The target is a LexA family transcriptional regulator from Pantoea dispersa, or possibly one domain of it.

Target sequence: MSSLTGKQQQTLDFIKGYIRANGMAPTMQEIAEGMGWRSPNAAQVHVDALKRKGLVTIRRGVSRGLSVVGGVGIDIPAGWMLVPIEPTEEMMLNKSGCQHHAWDDDKCPMRESRRIIWKHMIEAAPEVGK

Starting minibinder sequence: NSPIPPSNLTPASLNTINAIRRIGEKIRRRRYRRRRLRREARRVLRELAQLSEDEKDLFDDEIMSDIYNIRRMYRYLRR

This is the structural model for those sequences.
Amino acid sequence: MSSLTGKQQQTLDFIKGYIRANGMAPTMQEIAEGMGWRSPNAAQVHVDALKRKGLVTIRRGVSRGLSVVGGVGIDIPAGWMLVPIEPTEEMMLNKSGCQHHAWDDDKCPMRESRRIIWKHMIEAAPEVGK
Amino acid sequence: NSPIPPSNLTPASLNTINAIRRIGEKIRRRRYRRRRLRREARRVLRELAQLSEDEKDLFDDEIMSDIYNIRRMYRYLRR
């Protein structure tokens, strides 16, 4: 039996849902409250069980340092995709098409223009779900 | 009415729960001798490790809180 127990699954689902809704990890107190447990100690036992199974990690000394291995899943609406707010090096260097490029790509003036254009497009983008 | 009880707790699980609650109470009241408590904690934690995860999933949150306190205390006393 390598599957999660019922309470282990419920605890993992709560943690994922909390991160999706709040953009940050729950504390043990918040897990206890969400699960209907009287004590954060009970939450800690269940979180430790998930950690032993490799489903979460905990950064020591960091506020809200709980993370879900593999992420929490993001619902992406049709016609949308996830992109970095800051363009990556690969995004700024168009190795397949820039007429100003071939050699010295990191010195190409279009590189800075792409970064500026990307910033303006991100700032103008509508809110997701509207 | 079904003759099958609503709880799937075994006699071994019930005995382990009772030991957990007893040791947890000694820790909460601070009424213990260190060597004896270390021995009791070690034994109950070994018993707990022999139960299946499905059996332990039936434990309520108060029992889980006592388990946490016992594990913390045992690490302290083992040093």

All structures and outcomes described here are computed predictions, and none has been checked by experiment.

## Design 1

D57G+E62L+Y68F ranks far lower than the starting design, which remains the incumbent. In the starting binder, Asp57 of helix 3 hydrogen-bonds to target Thr5 and to the backbone of Gly6 and Lys7. On binder helix 4, Glu62 forms a salt bridge with target Arg38, and Tyr68 rests against target Asn41, Gln44 and Val45. The variant cannot be placed reliably on the target. Removing both carboxylates is a plausible cause, although their effects cannot be separated from the loss of the tyrosine hydroxyl.

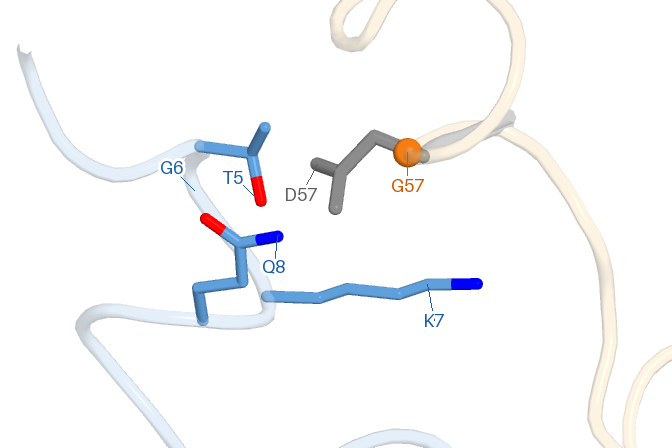
D57G is overlaid on the incumbent's pose beside target Thr5, Gly6, Lys7 and Gln8, with the old side chain gray, the new residue orange and the target blue. Throughout, dashed lines are the polar contacts of just the one model drawn; a bond that most other predictions lack is treated as absent in the text.

## Design 2

M64F ranks higher and becomes the incumbent. Met64, on binder helix 4, lies against Ala42, Val45 and His46 of a target helix, and Phe64 meets the same residues. The gain therefore probably reflects a better fit: a broad, rigid ring may cover this largely nonpolar patch more fully than a flexible methionine.

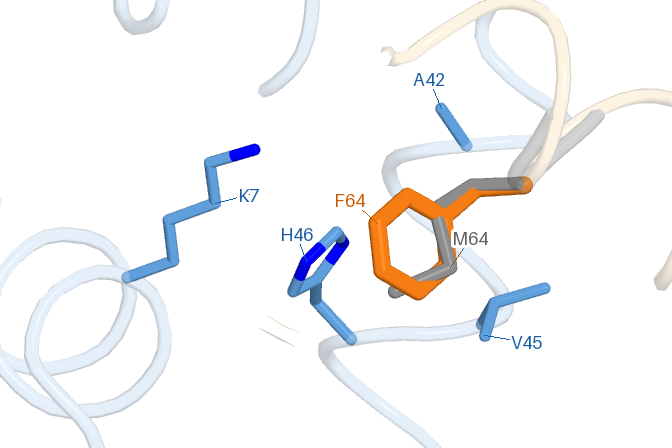
M64F is shown with target Lys7, Ala42, Val45 and His46.

## Design 3

With T16A+I63V+S65A, predicted affinity is higher, and all three changes are carried forward. Binder positions 16 (helix 1) and 63 (helix 4) make no persistent contact with the target before or after, while Ala65, like the serine it replaces, only grazes target Ser39, Asn41 and Ala42. Elsewhere, binder Glu53 loses its hydrogen bond to target Gln8, so the contacts do not explain the gain. Alanine's preference for helices may contribute, but no single change can be credited.

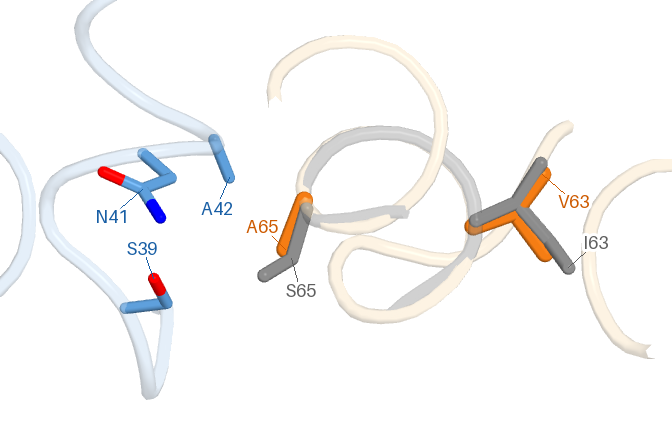
S65A and I63V are shown with target Ser39, Asn41 and Ala42.

## Design 4

Predicted binding is weaker for N1S+A41S+E53D, and the changes are discarded. Neither the binder's first residue nor its position 41, in helix 2, engages the target in either version. Glu53, on binder helix 3, forms a salt bridge with target Lys53, which Asp53 retains. The shorter side chain might make that pairing less favorable, but the contacts show no clear cause.

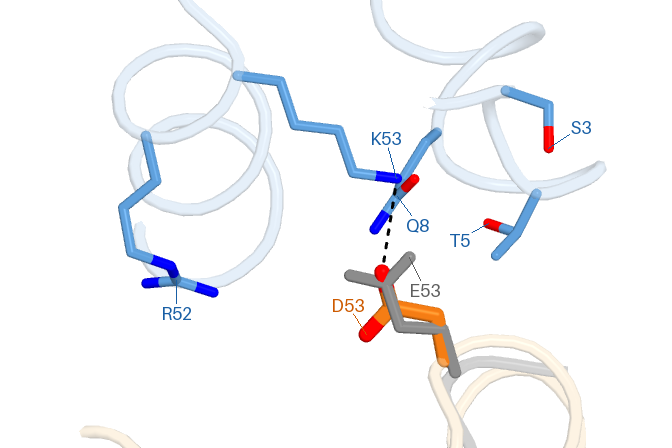
E53D is shown with target Thr5, Gln8, Arg52 and Lys53.

## Design 5

S13Q+R31E+E53D ranks about level with the incumbent, which stays in place. Binder positions 13 (helix 1) and 31 (a loop) have no lasting target partners. Asp53 keeps the salt bridge to target Lys53 and here also hydrogen-bonds to target Gln8. Aspartate is thus predicted to be tolerated in this combination, though whether the added bond or the accompanying changes offset a cost is unresolved.

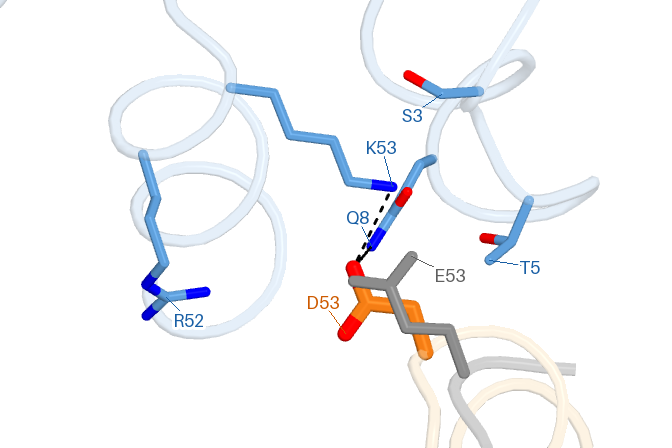
E53D appears among target Ser3, Thr5, Gln8, Arg52 and Lys53.

## Design 6

E53R+D57S+R71N is predicted to be severely damaging and is not kept. No dependable bound arrangement emerges. In the incumbent, Arg71 of helix 4 lies near target Arg52, so asparagine could in principle relieve a repulsion. Any such benefit appears to be overwhelmed: Arg53 would bring a positive charge toward target Lys53, and Ser57 lacks the reach and charge that aspartate offers to target Thr5, Gly6 and Lys7.

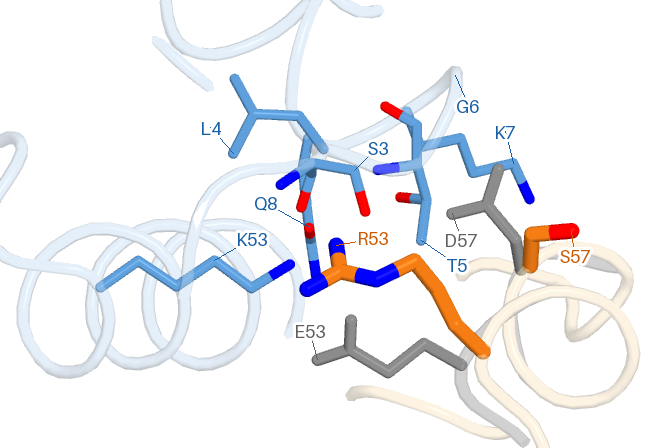
D57S and E53R are overlaid on the incumbent's pose near target Thr5, Gly6, Lys7, Gln8 and Lys53.

## Design 7

For D57S+F59I+E62D, predicted affinity is much lower, and the incumbent stands. The variant's position on the target is uncertain, leaving only the old contacts as a guide. Binder Phe59, in the loop before helix 4, hydrogen-bonds to target Lys7 through its backbone, which isoleucine could also do. Asp62 preserves the charge that pairs with target Arg38, at shorter reach. D57S is a reasonable suspect, though not isolated, because target Gly6 and Lys7 begin a helix, where exposed backbone amides suit a carboxylate.

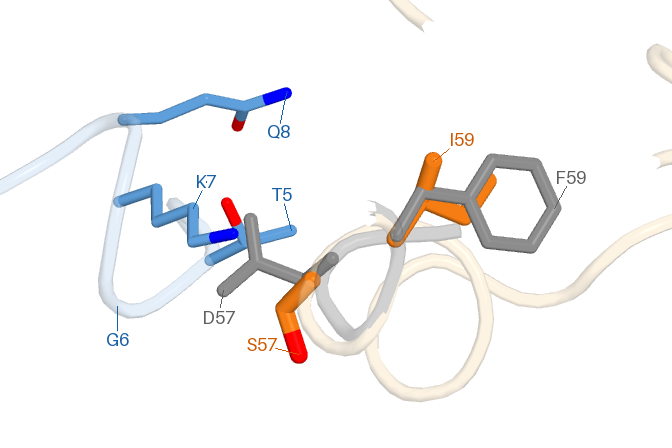
D57S and F59I are superimposed on the incumbent's pose beside target Thr5, Gly6, Lys7 and Gln8.

## Design 8

E53Q alone ranks far lower and is rejected. Binder Glu53 pairs with target Lys53 in the incumbent, whereas the glutamine variant yields no well-defined complex. Glutamine has nearly the same size and can still form hydrogen bonds, so the negative charge is the likeliest missing feature.

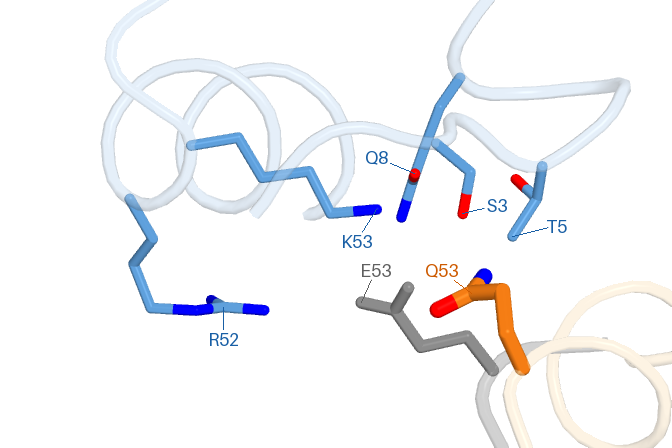
E53Q is overlaid on the incumbent's pose near target Gln8, Arg52 and Lys53.

## Design 9

Predicted binding is much weaker with E53Q+D57E+F64L, so none of these changes is adopted. The complex again cannot be modelled with confidence. Glu57 would extend the carboxylate that fits against target Thr5, Gly6 and Lys7, and Leu64 would offer a smaller surface to target Ala42, Val45 and His46. Since E53Q causes a large drop by itself, little can be concluded about either companion.

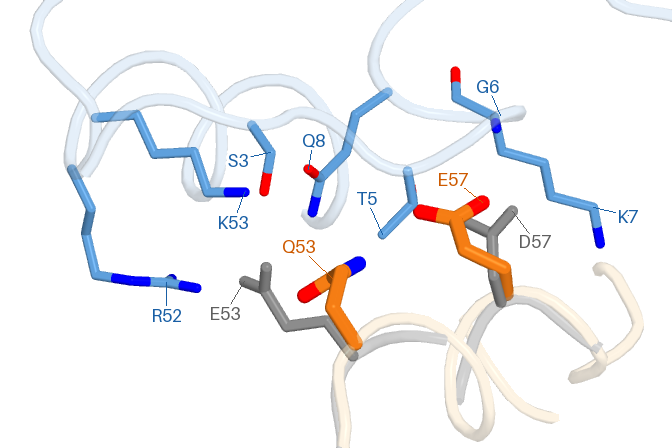
D57E and E53Q are laid onto the incumbent's pose with target Thr5, Gly6, Lys7, Gln8 and Lys53.

## Design 10

E53D on its own ranks far lower, leaving the incumbent unchanged. Binder Asp53 maintains the salt bridge with target Lys53 and adds a contact with target Thr5, so the contacts do not account for the size of the drop. Charge alone is apparently insufficient, and the milder results of designs 4 and 5 suggest that the cost of shortening this side chain depends on the rest of the binder.

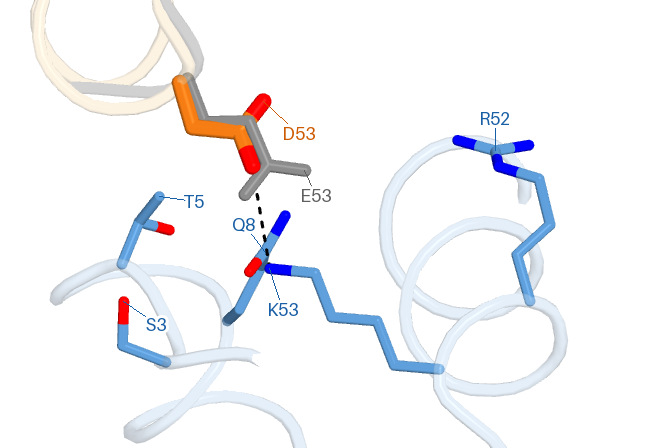
E53D is drawn with target Thr5, Gln8, Arg52 and Lys53.

## Design 11

E53R is predicted to be highly damaging and is set aside. It replaces the binder's acidic partner for target Lys53 with a cation, and no reliable binding mode remains. With target Arg52 also nearby, repulsion probably compounds the loss of the salt bridge. This change would be enough to produce a large drop like that of design 6.

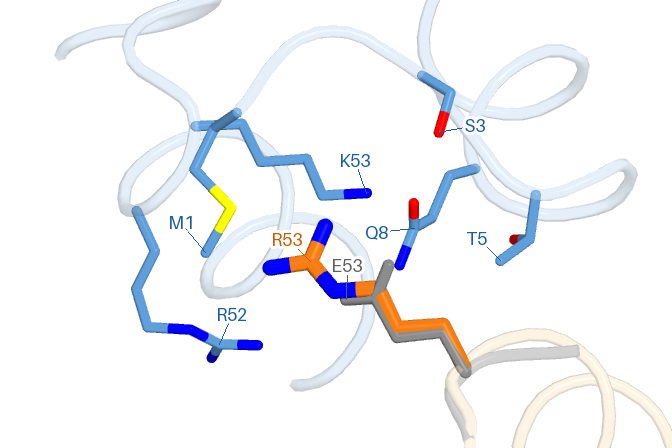
E53R is superimposed on the incumbent's pose near target Gln8, Arg52 and Lys53.

## Design 12

D54T+D57H+Y68E has much lower predicted affinity and is not retained. Its placement on the target is unresolved. Asp54, on binder helix 3, only brushes target Thr5, so the other changes seem more consequential. His57 puts a bulky ring where aspartate bonds to the target backbone, and Glu68 substitutes a charge for the aromatic surface lying on target Asn41, Gln44 and Val45. Their individual costs are unknown.

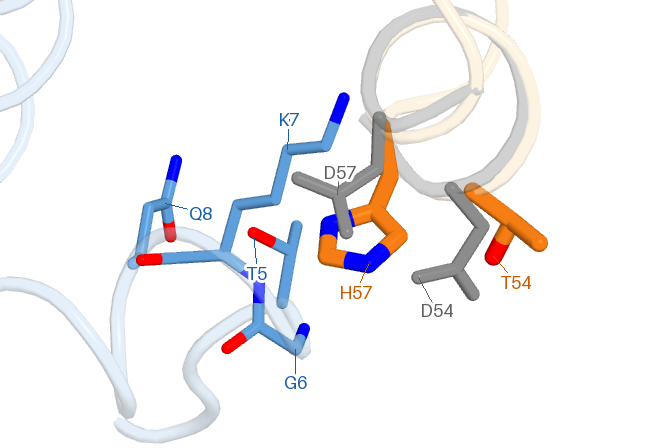
D57H and D54T are overlaid on the incumbent's pose beside target Thr5, Gly6, Lys7 and Gln8.

## Design 13

E53H+F59Y+Y68A ranks far below the incumbent, which is kept. No trustworthy complex is obtained. Histidine is mostly neutral and would be a poor partner for target Lys53, consistent with the E53Q result. Ala68 would also give up most of the packing against target Asn41, Gln44 and Val45, whereas Tyr59 could still make the backbone bond to target Lys7. The loss cannot be assigned to any one change.

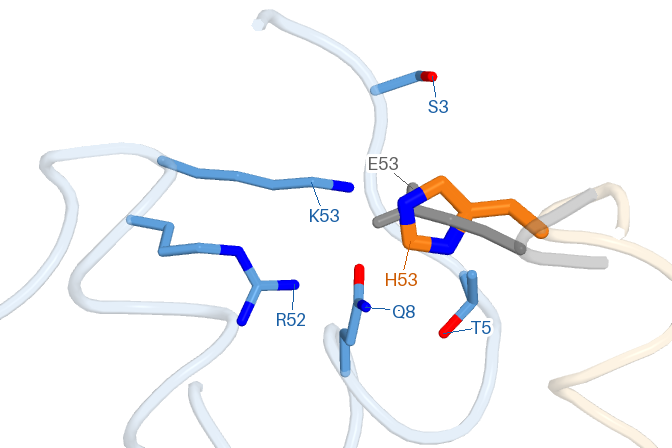
E53H is laid onto the incumbent's pose with target Gln8, Arg52 and Lys53.

## Design 14

N15A+R43E+K56Q is predicted to be advantageous and becomes the incumbent. These binder positions lie in helices 1, 2 and 3, respectively, and none holds a steady contact with the target before or after. Binder Glu53, however, regains its hydrogen bond to target Gln8. The changes may subtly adjust the helices, or their reduction of positive charge may suit a target surface bearing Lys7, Arg38, Arg52 and Lys53. Both explanations are inferences about the combination.

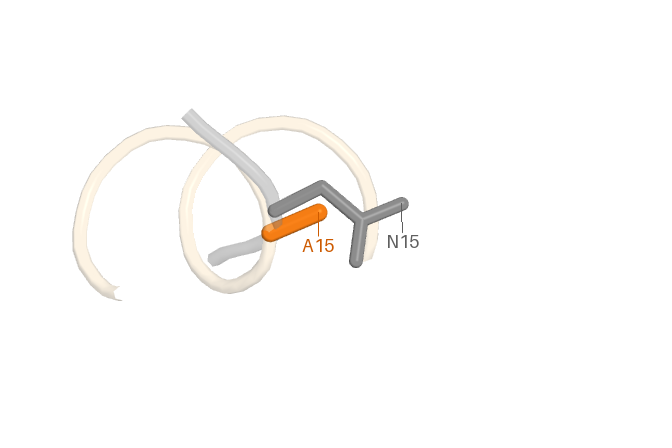
N15A is shown with no target residue close enough to be drawn.

## Design 15

N1S leaves the ranking essentially unchanged and is not carried forward. Neither asparagine nor serine at the binder's amino terminus engages the target. Its neutrality here suggests that it contributes little to the decline in design 4.

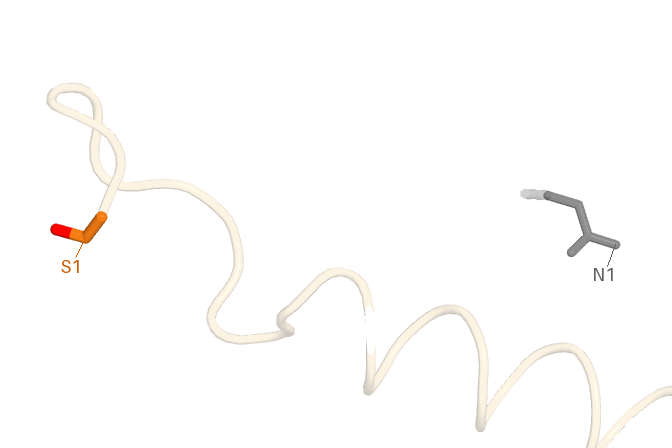
N1S is shown with the incumbent laid onto the new pose and no target residue near enough to draw.

## Design 16

E53D, applied to the updated incumbent, ranks lower and is dropped. Binder Glu53 reaches both target Gln8 and Lys53, while Asp53 keeps only the salt bridge to Lys53. Shorter reach is a plausible explanation, but the missing hydrogen bond cannot be the whole story, since aspartate also ranks lower in design 10, where the incumbent lacks that bond.

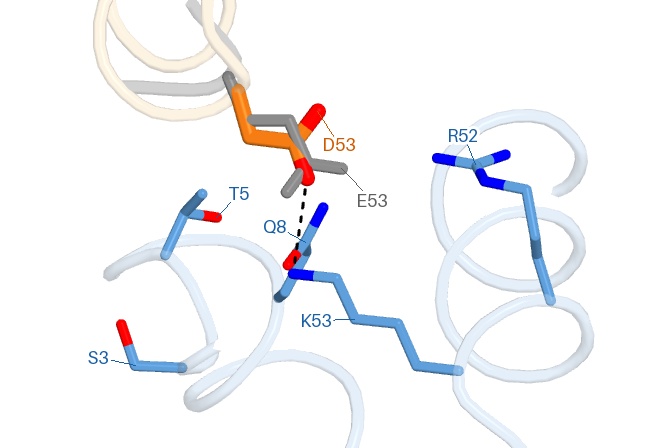
E53D is shown alongside target Thr5, Gln8, Arg52 and Lys53.

## Design 17

With N8Q+E25R+F64M, predicted binding is weaker, and the incumbent holds. Binder positions 8 (a loop) and 25 (helix 1) form no stable target contacts in either version. Met64 still touches target Ala42 and Val45 but loses His46. This agrees with the preference for phenylalanine isolated in design 2, although methionine does reach His46 in the starting design, and the added positive charge of E25R may also matter.

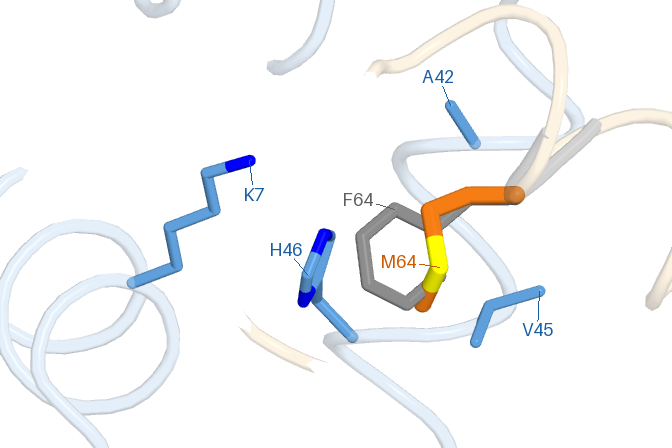
F64M is shown with target Lys7, Ala42, Val45 and His46.

## Design 18

N1S+P6E+E53D has lower predicted affinity and is not adopted. Positions 1 and 6, in the binder's opening loop, remain without regular target contacts. Asp53 preserves the salt bridge to target Lys53 but loses the hydrogen bond to target Gln8. The pattern matches design 16, so E53D could explain the decline without any contribution from P6E.

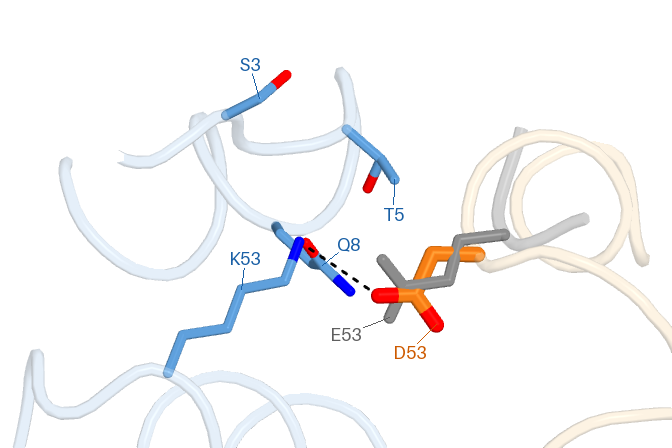
E53D is drawn with target Ser3, Thr5, Gln8 and Lys53.

## The final design and the target's preferences

The best design overall is design 14, which carries M64F, T16A+I63V+S65A and N15A+R43E+K56Q. It ranks far higher than the starting design, and its interface is predicted with confidence.

Final sequence: NSPIPPSNLTPASLAAINAIRRIGEKIRRRRYRRRRLRREAREVLRELAQLSEDEQDLFDDEVFADIYNIRRMYRYLRR

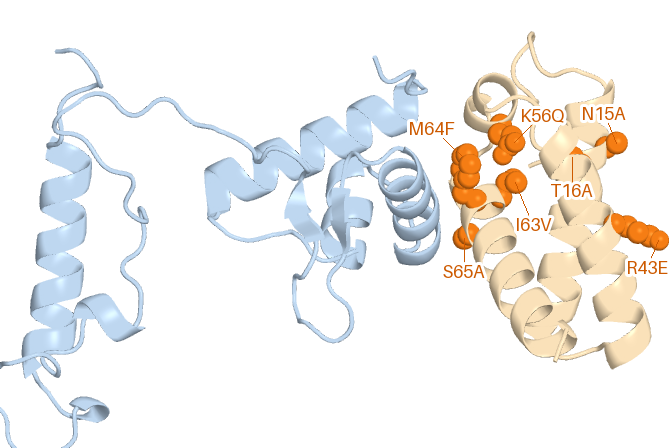
The final complex is shown with the target pale blue, the binder pale orange and the side chains that differ from the start as orange spheres.

The predictions favor an acidic helix 3 on the binder. Position 53 is best served by glutamate, which pairs with target Lys53 and can reach Gln8. Glutamine and arginine are each predicted to be very damaging there, and aspartate at best breaks even. Asp57 appears well matched to target Thr5 and the backbone of Gly6 and Lys7. Every design replacing it ranks far lower, although each also carries other changes.

On binder helix 4, the predictions favor aromatic packing. Phenylalanine is preferred to methionine at position 64, against target Ala42, Val45 and His46. Tyr68, against target Asn41, Gln44 and Val45, seems worth retaining, though that evidence comes only from combinations. The modelled interface also keeps the binder's Phe59 backbone bonded to target Lys7, Asp61 against target Trp37 and the Arg38 backbone, Glu62 paired with target Arg38, and Asn69 bonded to target Asn41. None of these is tested alone, nor is the possible repulsion between binder Arg71 and target Arg52.

Outside the main contacts, the favored combinations introduce alanine into helices and, in one case, reduce positive charge. Within the interface, the predictions argue against neutralizing, reversing or shortening Glu53 and, less directly, against replacing Asp57 or giving up the aromatic side chains at positions 64 and 68.